Mutations in a minibinder against an anti-sigma factor antagonist

The target was an anti-sigma factor antagonist from the Bacteroidota/Chlorobiota group.

Target sequence: MNYTINKIDGIAIFTLNENRLDANISGLVKGEFTALVKENSVRKMVIDLSSVESCDSSGLSTLLVANRLMGSVSGSLRIVCPSKKILTLIKITQLDKVLKLSNSYEEAMSELKLLH

Starting binder sequence: QREFYARLLRDFEAEDLIYLARSIVRYARRVVRRDGNEEERRRVRRLTRRFRRVEEGNPSLRAAHRIAVEVLVALYRLRRSVRRRRARQ

Here is the predicted structure of the unmutated complex.
């Protein structure tokens, strides 16, 4: 699984460099989110999906897991740049009512910095 | 819409299904309080009670899946109902 994790100004930035977010990697992605919240005490996180073309049911569950984990510690999460295909799926499933989506990495970072 | 939600949520764990359902019920209650008619408010109250009974019962995966699909369908219908009224003025 190709990904990077950067930390800037107390914000963890998880960037997925895979074409698909699906069952093949969902367990590993959930593991990384769990470690960020529980082991590294992350309270502000960006999930950058700008390179990801598509997502299945298992992939959607990883985003919800991240949201739940961050919520459990009163943290804040932004999901950045989902493809049109992923954005449509999030809206059809009404997950846009649960997940906070940002139009750009810069917007997500700006919004999270204001929460200090 | 029900079948689509059922397939889409098939890989969710029970804990995540309940989290999603709770979040959607909260949102539906806000929508109906601000924009709903009495019939819609009654439907959301009944849905809220049903969700809470499932939540209290430490639900199985099947029960969590069923209630999550139900609340998604209910929100879809509520939003469509409100949108149609606005189109009529």
């Amino acid at each position: 699984m190709n990904y990077t994790i950067n930390k800037i100004d107390g914000i963890a930035i998880f960037t997925l460099n895979e074409n698909r977010l699906d069952a093949n990697i969902s367990g590993l992605v959930k593991g990384e989110f769990t470690a960020l919240v529980k082991e590294n005490s992350v309270r502000k996180m960006v999930i950058d999906l700008s390179s990801v073309e598509s997502c299945d049911s298992s992939g959607l569950s990883t985003l919800l897991v991240a949201n739940r984990l961050m919520g459990s510690v009163s943290g804040s999460l932004r999901i950045v740049c989902p493809s049109k295909k992923i954005l449509t799926l999030i809206k059809i499933t009404q997950l846009d009512k649960v997940l906070k989506l940002s139009n750009s990495y810069e917007e997500a970072m700006s919004e999270l910095k204001l929460l200090h | 819409q029900r079948e689509f939600y059922a397939r889409l949520l098939r890989d969710f764990e029970a804990e995540d299904l309940i989290y999603l359902a709770r979040s959607i019920v909260r949102y539906a209650r806000r929508v109906v309080r601000r924009d709903g008619n009495e019939e819609e408010r009654r439907r959301v109250r009944r849905l809220t009670r049903r969700f809470r009974r499932v939540e209290e019962g430490n639900p199985s995966l099947r029960a969590a899946h069923r209630i999550a699909v139900e609340v998604l369908v209910a929100l879809y219908r509520l939003r469509r109902s409100v949108r149609r009224r606005r189109a009529r003025q």

Every structure and binding outcome described here was predicted by computation rather than measured.

With I24K+L72I+R79L in the starting binder, predicted affinity fell sharply. Binder I24, on helix 2, had rested against target V98. On helix 4, binder L72 had made a backbone hydrogen bond to target Q94, and binder R79 had sat near the like charge of target K97. The variant could not be placed reliably on the target, and no single mutation could be blamed. The starting design remained the template.

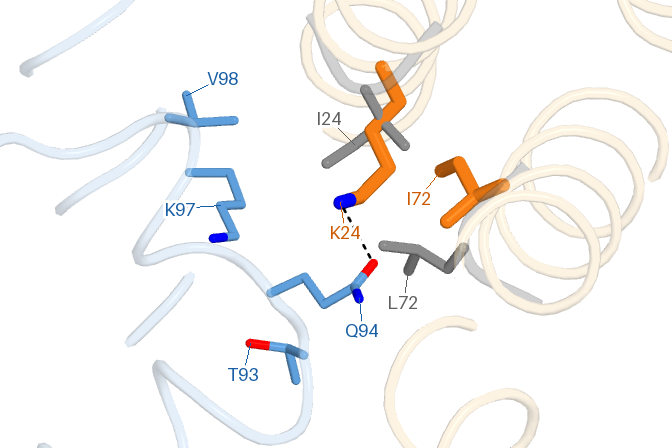
I24K and L72I near target T93, Q94, K97 and V98, with old side chains gray, new ones orange and target residues blue. Each close-up shows one of several predicted models, with close polar atoms joined by dashes; the text follows the consensus of the predictions, so the two can differ.

R79L alone lowered predicted affinity and was dropped. The leucine removed the like-charge pairing with target K97 but only grazed target Q94. Despite some new packing elsewhere, binder I24 left target V98 and binder L72 lost its hydrogen bond to target Q94. These losses may have outweighed any relief from repulsion.

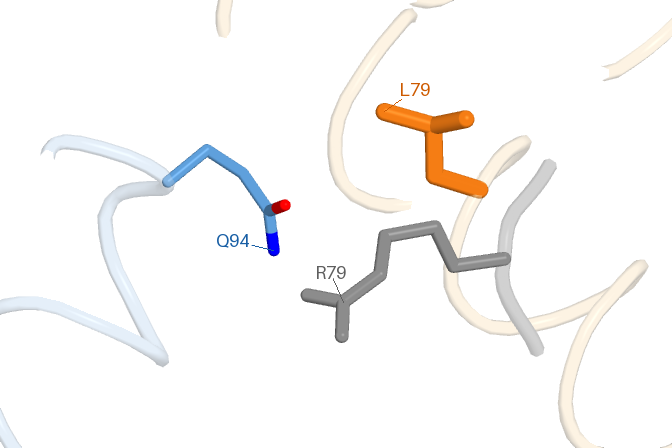
R79L beside target Q94, with the old binder laid onto the new pose.

Predicted affinity rose with F12W, in the loop after binder helix 1. The phenylalanine had nestled against target L60, S61 and L64. Tryptophan, whose ring carries a hydrogen-bond donor, kept that packing and added hydrogen bonds to target S57, including its backbone. Binder D16 also gained a salt bridge with target K30. A large aromatic ring appeared to suit this patch, and the variant became the template.

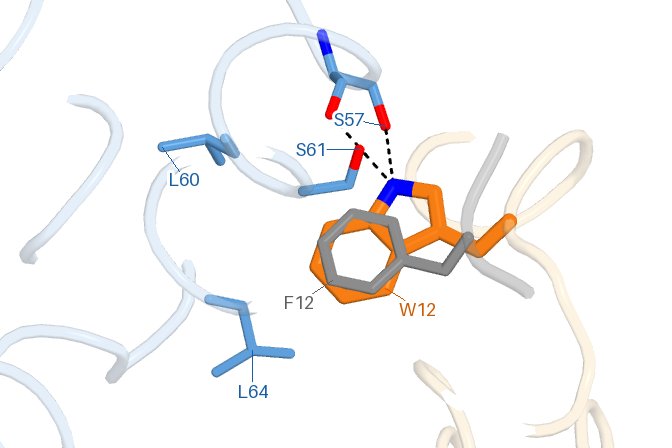
F12W with target S57, L60, S61 and L64.

F4Y+I24E+L72I caused a large decrease in predicted affinity and was discarded. In the template, binder F4 on helix 1 lay against target I92, binder I24 brushed target Q94 and V98, and the backbone of binder L72 bonded to target Q94. No dependable pose emerged. A charge near the hydrophobic target V98 could have been costly, but the mutations were not separated.

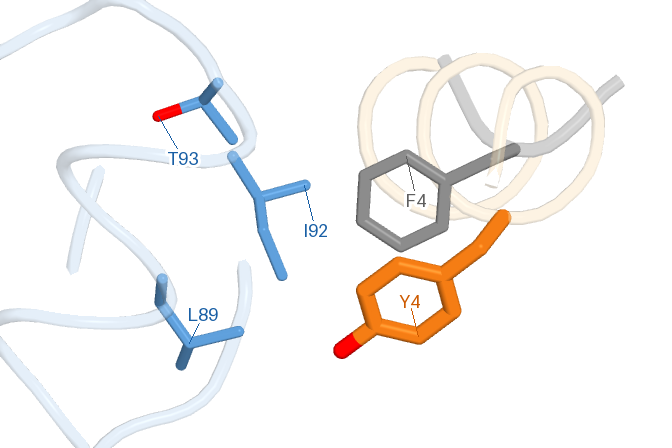
F4Y near target L89, I92 and T93.

The modelled interface improved with L9F+E15Q+Y27R. On binder helix 1, L9 had only skimmed target S57, whereas the larger F9 packed against target T93. On helix 2, binder Q15 still touched target R68 but gave up the glutamate's salt bridge. Binder R27 kept the tyrosine's packing against target K97, adding a hydrogen bond to the backbone of target Q94 and a salt bridge with target D96. Both the added packing and the polar contacts could have helped. All three mutations passed into the template.

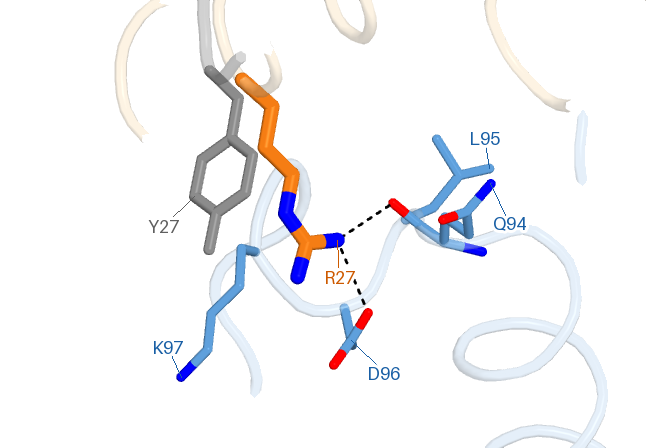
Y27R with target Q94, L95, D96 and K97.

After Y19M, predicted affinity was much lower, and the template was kept. The tyrosine on binder helix 2 had spread across target L64, N67 and R68 and hydrogen-bonded to N67. With methionine, the binder's placement became uncertain. A flexible chain with neither ring nor hydroxyl probably could not replace that broad contact.

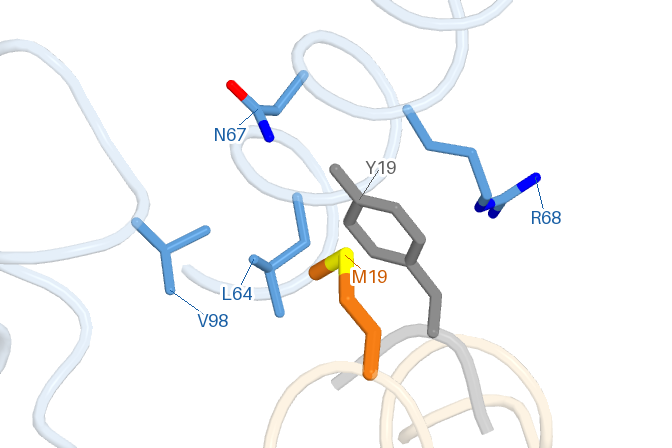
Y19M with target L64, N67, R68 and V98.

Y5R+Y19H+L20N also brought a steep fall in predicted affinity and was set aside. Binder Y5, on helix 1, had hydrogen-bonded to target Q94 and the backbone of target I92. Binder L20, next to Y19 on helix 2, had sat against target L64 and L95. No trustworthy pose was found, perhaps because several large interface residues became more polar at once.

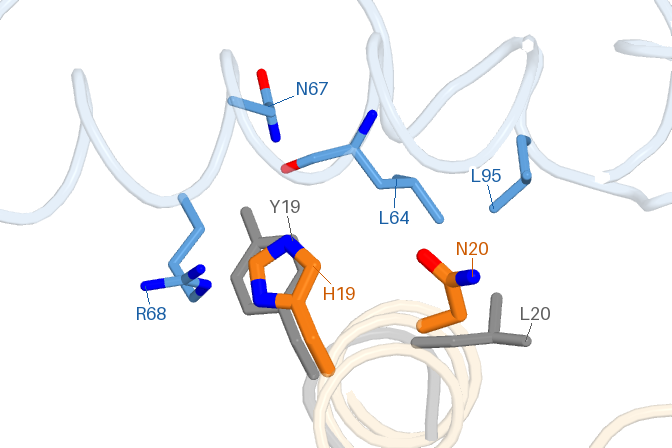
Y19H and L20N near target L64, N67, R68 and L95, with the variant laid onto the earlier design's pose.

The modelled interface deteriorated badly with L20Q+L75F+R79Y, which was not retained. Binder L20 had contacted target L64 and L95, while on helix 4 binder L75 leaned on target Q94 and binder R79 just reached it. The variant had no convincing pose. A polar amide facing leucines was one possible cause, and crowding by the new rings was another.

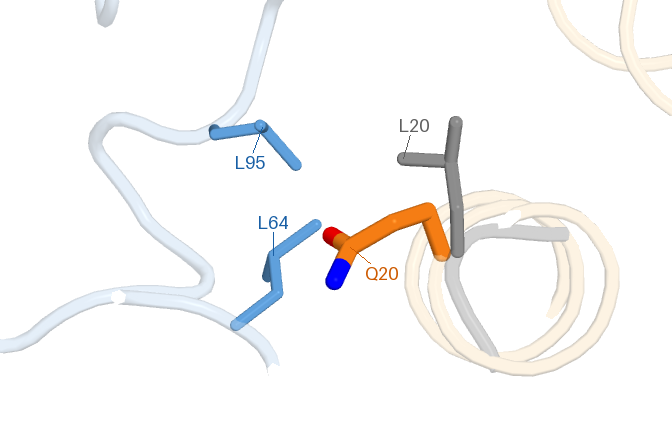
L20Q near target L64 and L95, with the variant laid onto the earlier design's pose.

For F9E+I24A, predicted affinity decreased greatly, leaving the template unchanged. Binder F9 had packed against target T93, and binder I24 against target Q94. The new contacts could not be read because the pose was unreliable. Both mutations removed hydrophobic bulk, which may have left the interface poorly filled.

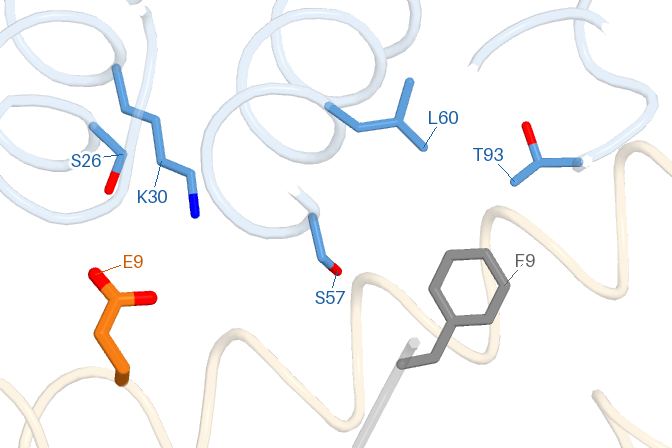
F9E near target S26, K30, S57, L60 and T93, with the variant laid onto the earlier design's pose.

W12M+R30K+R79K gave far lower predicted affinity and was rejected. Binder M12 still touched target S61 and L64 but lost the tryptophan's contact with target L60 and its hydrogen bonds to target S57. Binder R30, on helix 2, had grazed target K97, and its replacement found no steady partner. The lysine at binder position 79 stayed marginal to target Q94. The pose shifted, and binder Y5 and L8 lost hydrogen bonds to target I92 and S57, respectively. Losing the ring was a plausible contributor, though it was not tested alone.

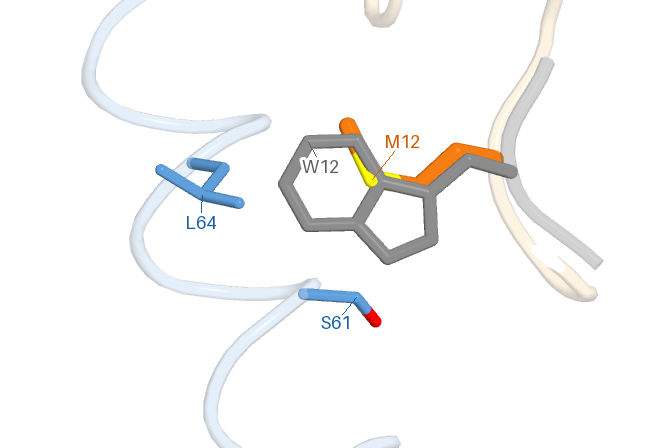
W12M with target S61 and L64, with the old binder laid onto the new pose.

Predicted affinity fell a long way with R27D+Y76F, so neither was carried forward. The short, acidic binder D27 lost the arginine's bonds to target Q94 and D96 and hardly reached target K97. On helix 4, binder F76 lost the tyrosine's backbone hydrogen bond to target Q94, while binder R79 again approached the like charge of target K97. Weaker contact with this whole target segment probably contributed.

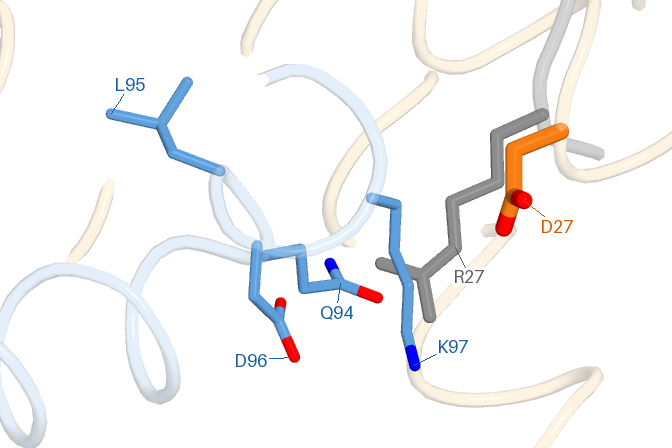
R27D with target Q94, L95, D96 and K97.

S23R, on binder helix 2, lowered predicted affinity substantially and was dropped. Serine and arginine both touched target V98. Farther away, binder Y5 lost its hydrogen bond to target Q94, binder F9 left target T93, and binder L8 traded target L89 for T93. The long, charged side chain may have been hard to accommodate, disturbing the fit of helix 1.

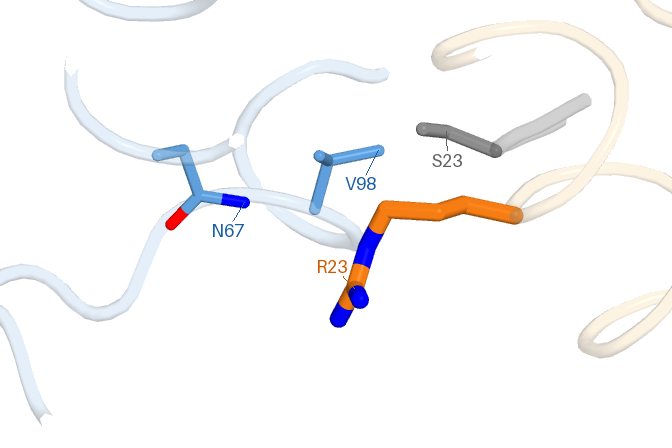
S23R near target N67 and V98.

With L20R+R27E, the modelled interface deteriorated severely, and the template stood. No credible pose remained. The mutations put a charge where binder L20 had met target L64 and L95, and an acid where binder R27 had paired with the acidic target D96. Either mismatch could have been responsible.

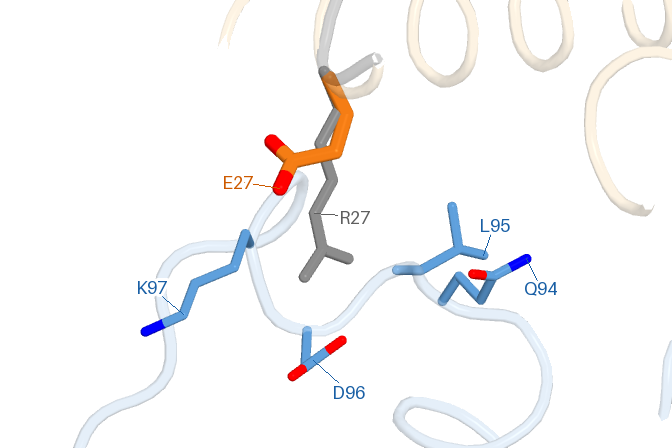
R27E near target Q94, L95, D96 and K97, with the variant laid onto the earlier design's pose.

R79K alone decreased predicted affinity and was not kept. Both side chains made only glancing contact with target Q94, so the local contacts did not explain the result. Binder R27, however, lost its bonds to target Q94 and D96. As with R79L, the effect seemed indirect.

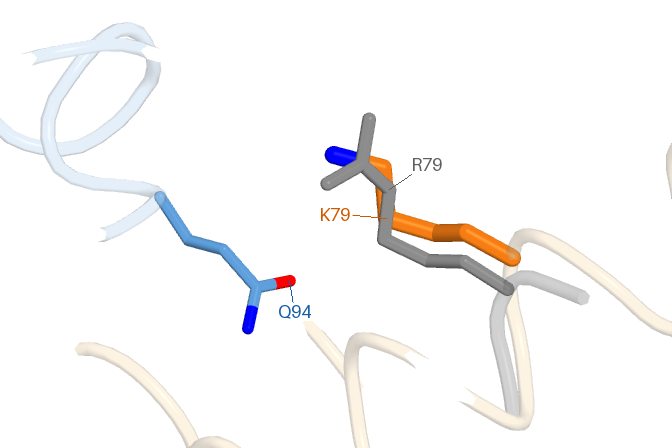
R79K beside target Q94.

Predicted affinity was far lower with D16E, on binder helix 2, and the mutation was discarded. The longer glutamate preserved the salt bridge with target K30 and added contact with target V65, while binder Y19 lost its packing against target N67. These small changes did not account for so large a fall.

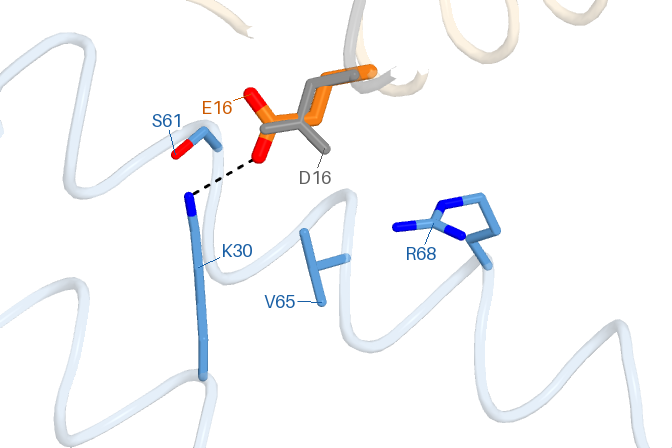
D16E with target K30, S61, V65 and R68.

Q1N+W12F increased predicted affinity and became the template. Neither residue at the binder's N-terminus held a steady target contact. The restored binder F12 gave up the hydrogen bonds to target S57 but kept target L60, S61 and L64 and also reached target L95. The pose shifted: binder R10 gained a backbone hydrogen bond to target S57, binder L8 gained target T93, and binder Y5 exchanged its hydrogen bonds for packing against target I92. Since F12W had helped earlier, the preferred ring may depend on the surrounding residues, although a role for Q1N could not be excluded.

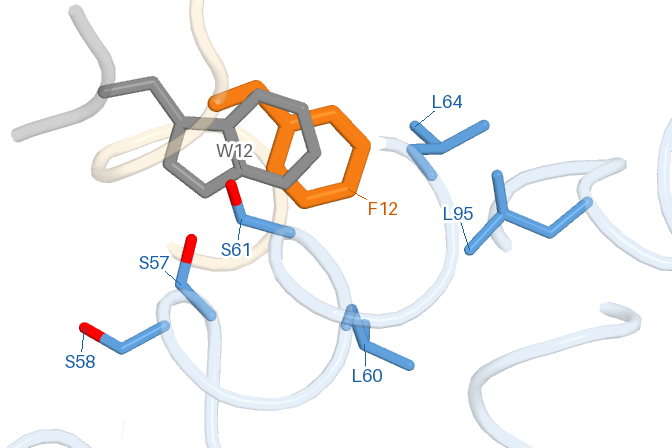
W12F with target S57, S58, L60, S61, L64 and L95.

This variant was the best overall. It differed from the start by Q1N+L9F+E15Q+Y27R, with much higher predicted affinity and a confidently modelled interface.

Final binder sequence: NREFYARLFRDFEAQDLIYLARSIVRRARRVVRRDGNEEERRRVRRLTRRFRRVEEGNPSLRAAHRIAVEVLVALYRLRRSVRRRRARQ

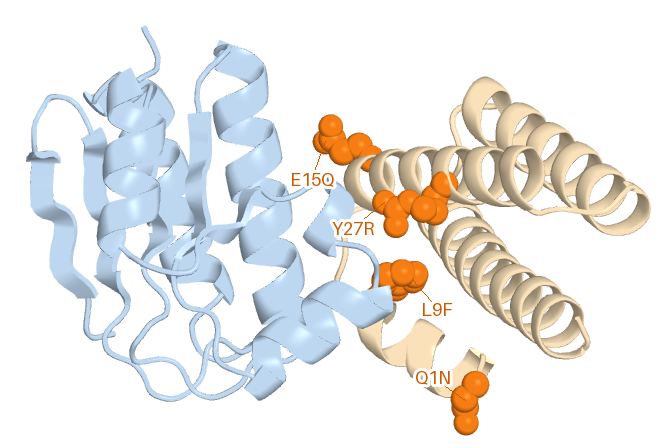
The final complex, with the target pale blue, the binder pale orange and side chains that differ from the start as orange spheres.

The predictions favored a hydrophobic center with polar contacts around it. Target L60, L64, L95 and V98 were best met by an aromatic ring at binder position 12, tyrosine at 19 and leucine at 20. Binder F4, Y5, L8 and F9 covered target L89, I92 and T93. Around this center, binder L8, R10 and D11 hydrogen-bonded to target S57, the acidic binder E13 paired with target K30 and R68, and binder D16 with target R68. Binder I24, R27, L72, L75 and Y76 gathered around target Q94. Arginine at binder position 27 was favored, though in the final pose it hydrogen-bonded to Q94 without the salt bridge to target D96.

Single mutations argued against methionine at binder position 19, arginine at 23, glutamate at 16, and leucine or lysine at 79. Less directly, the combined mutations suggested avoiding polar or charged residues at binder positions 20 and 24, acids at 9 and 27, and loss of the ring at 12.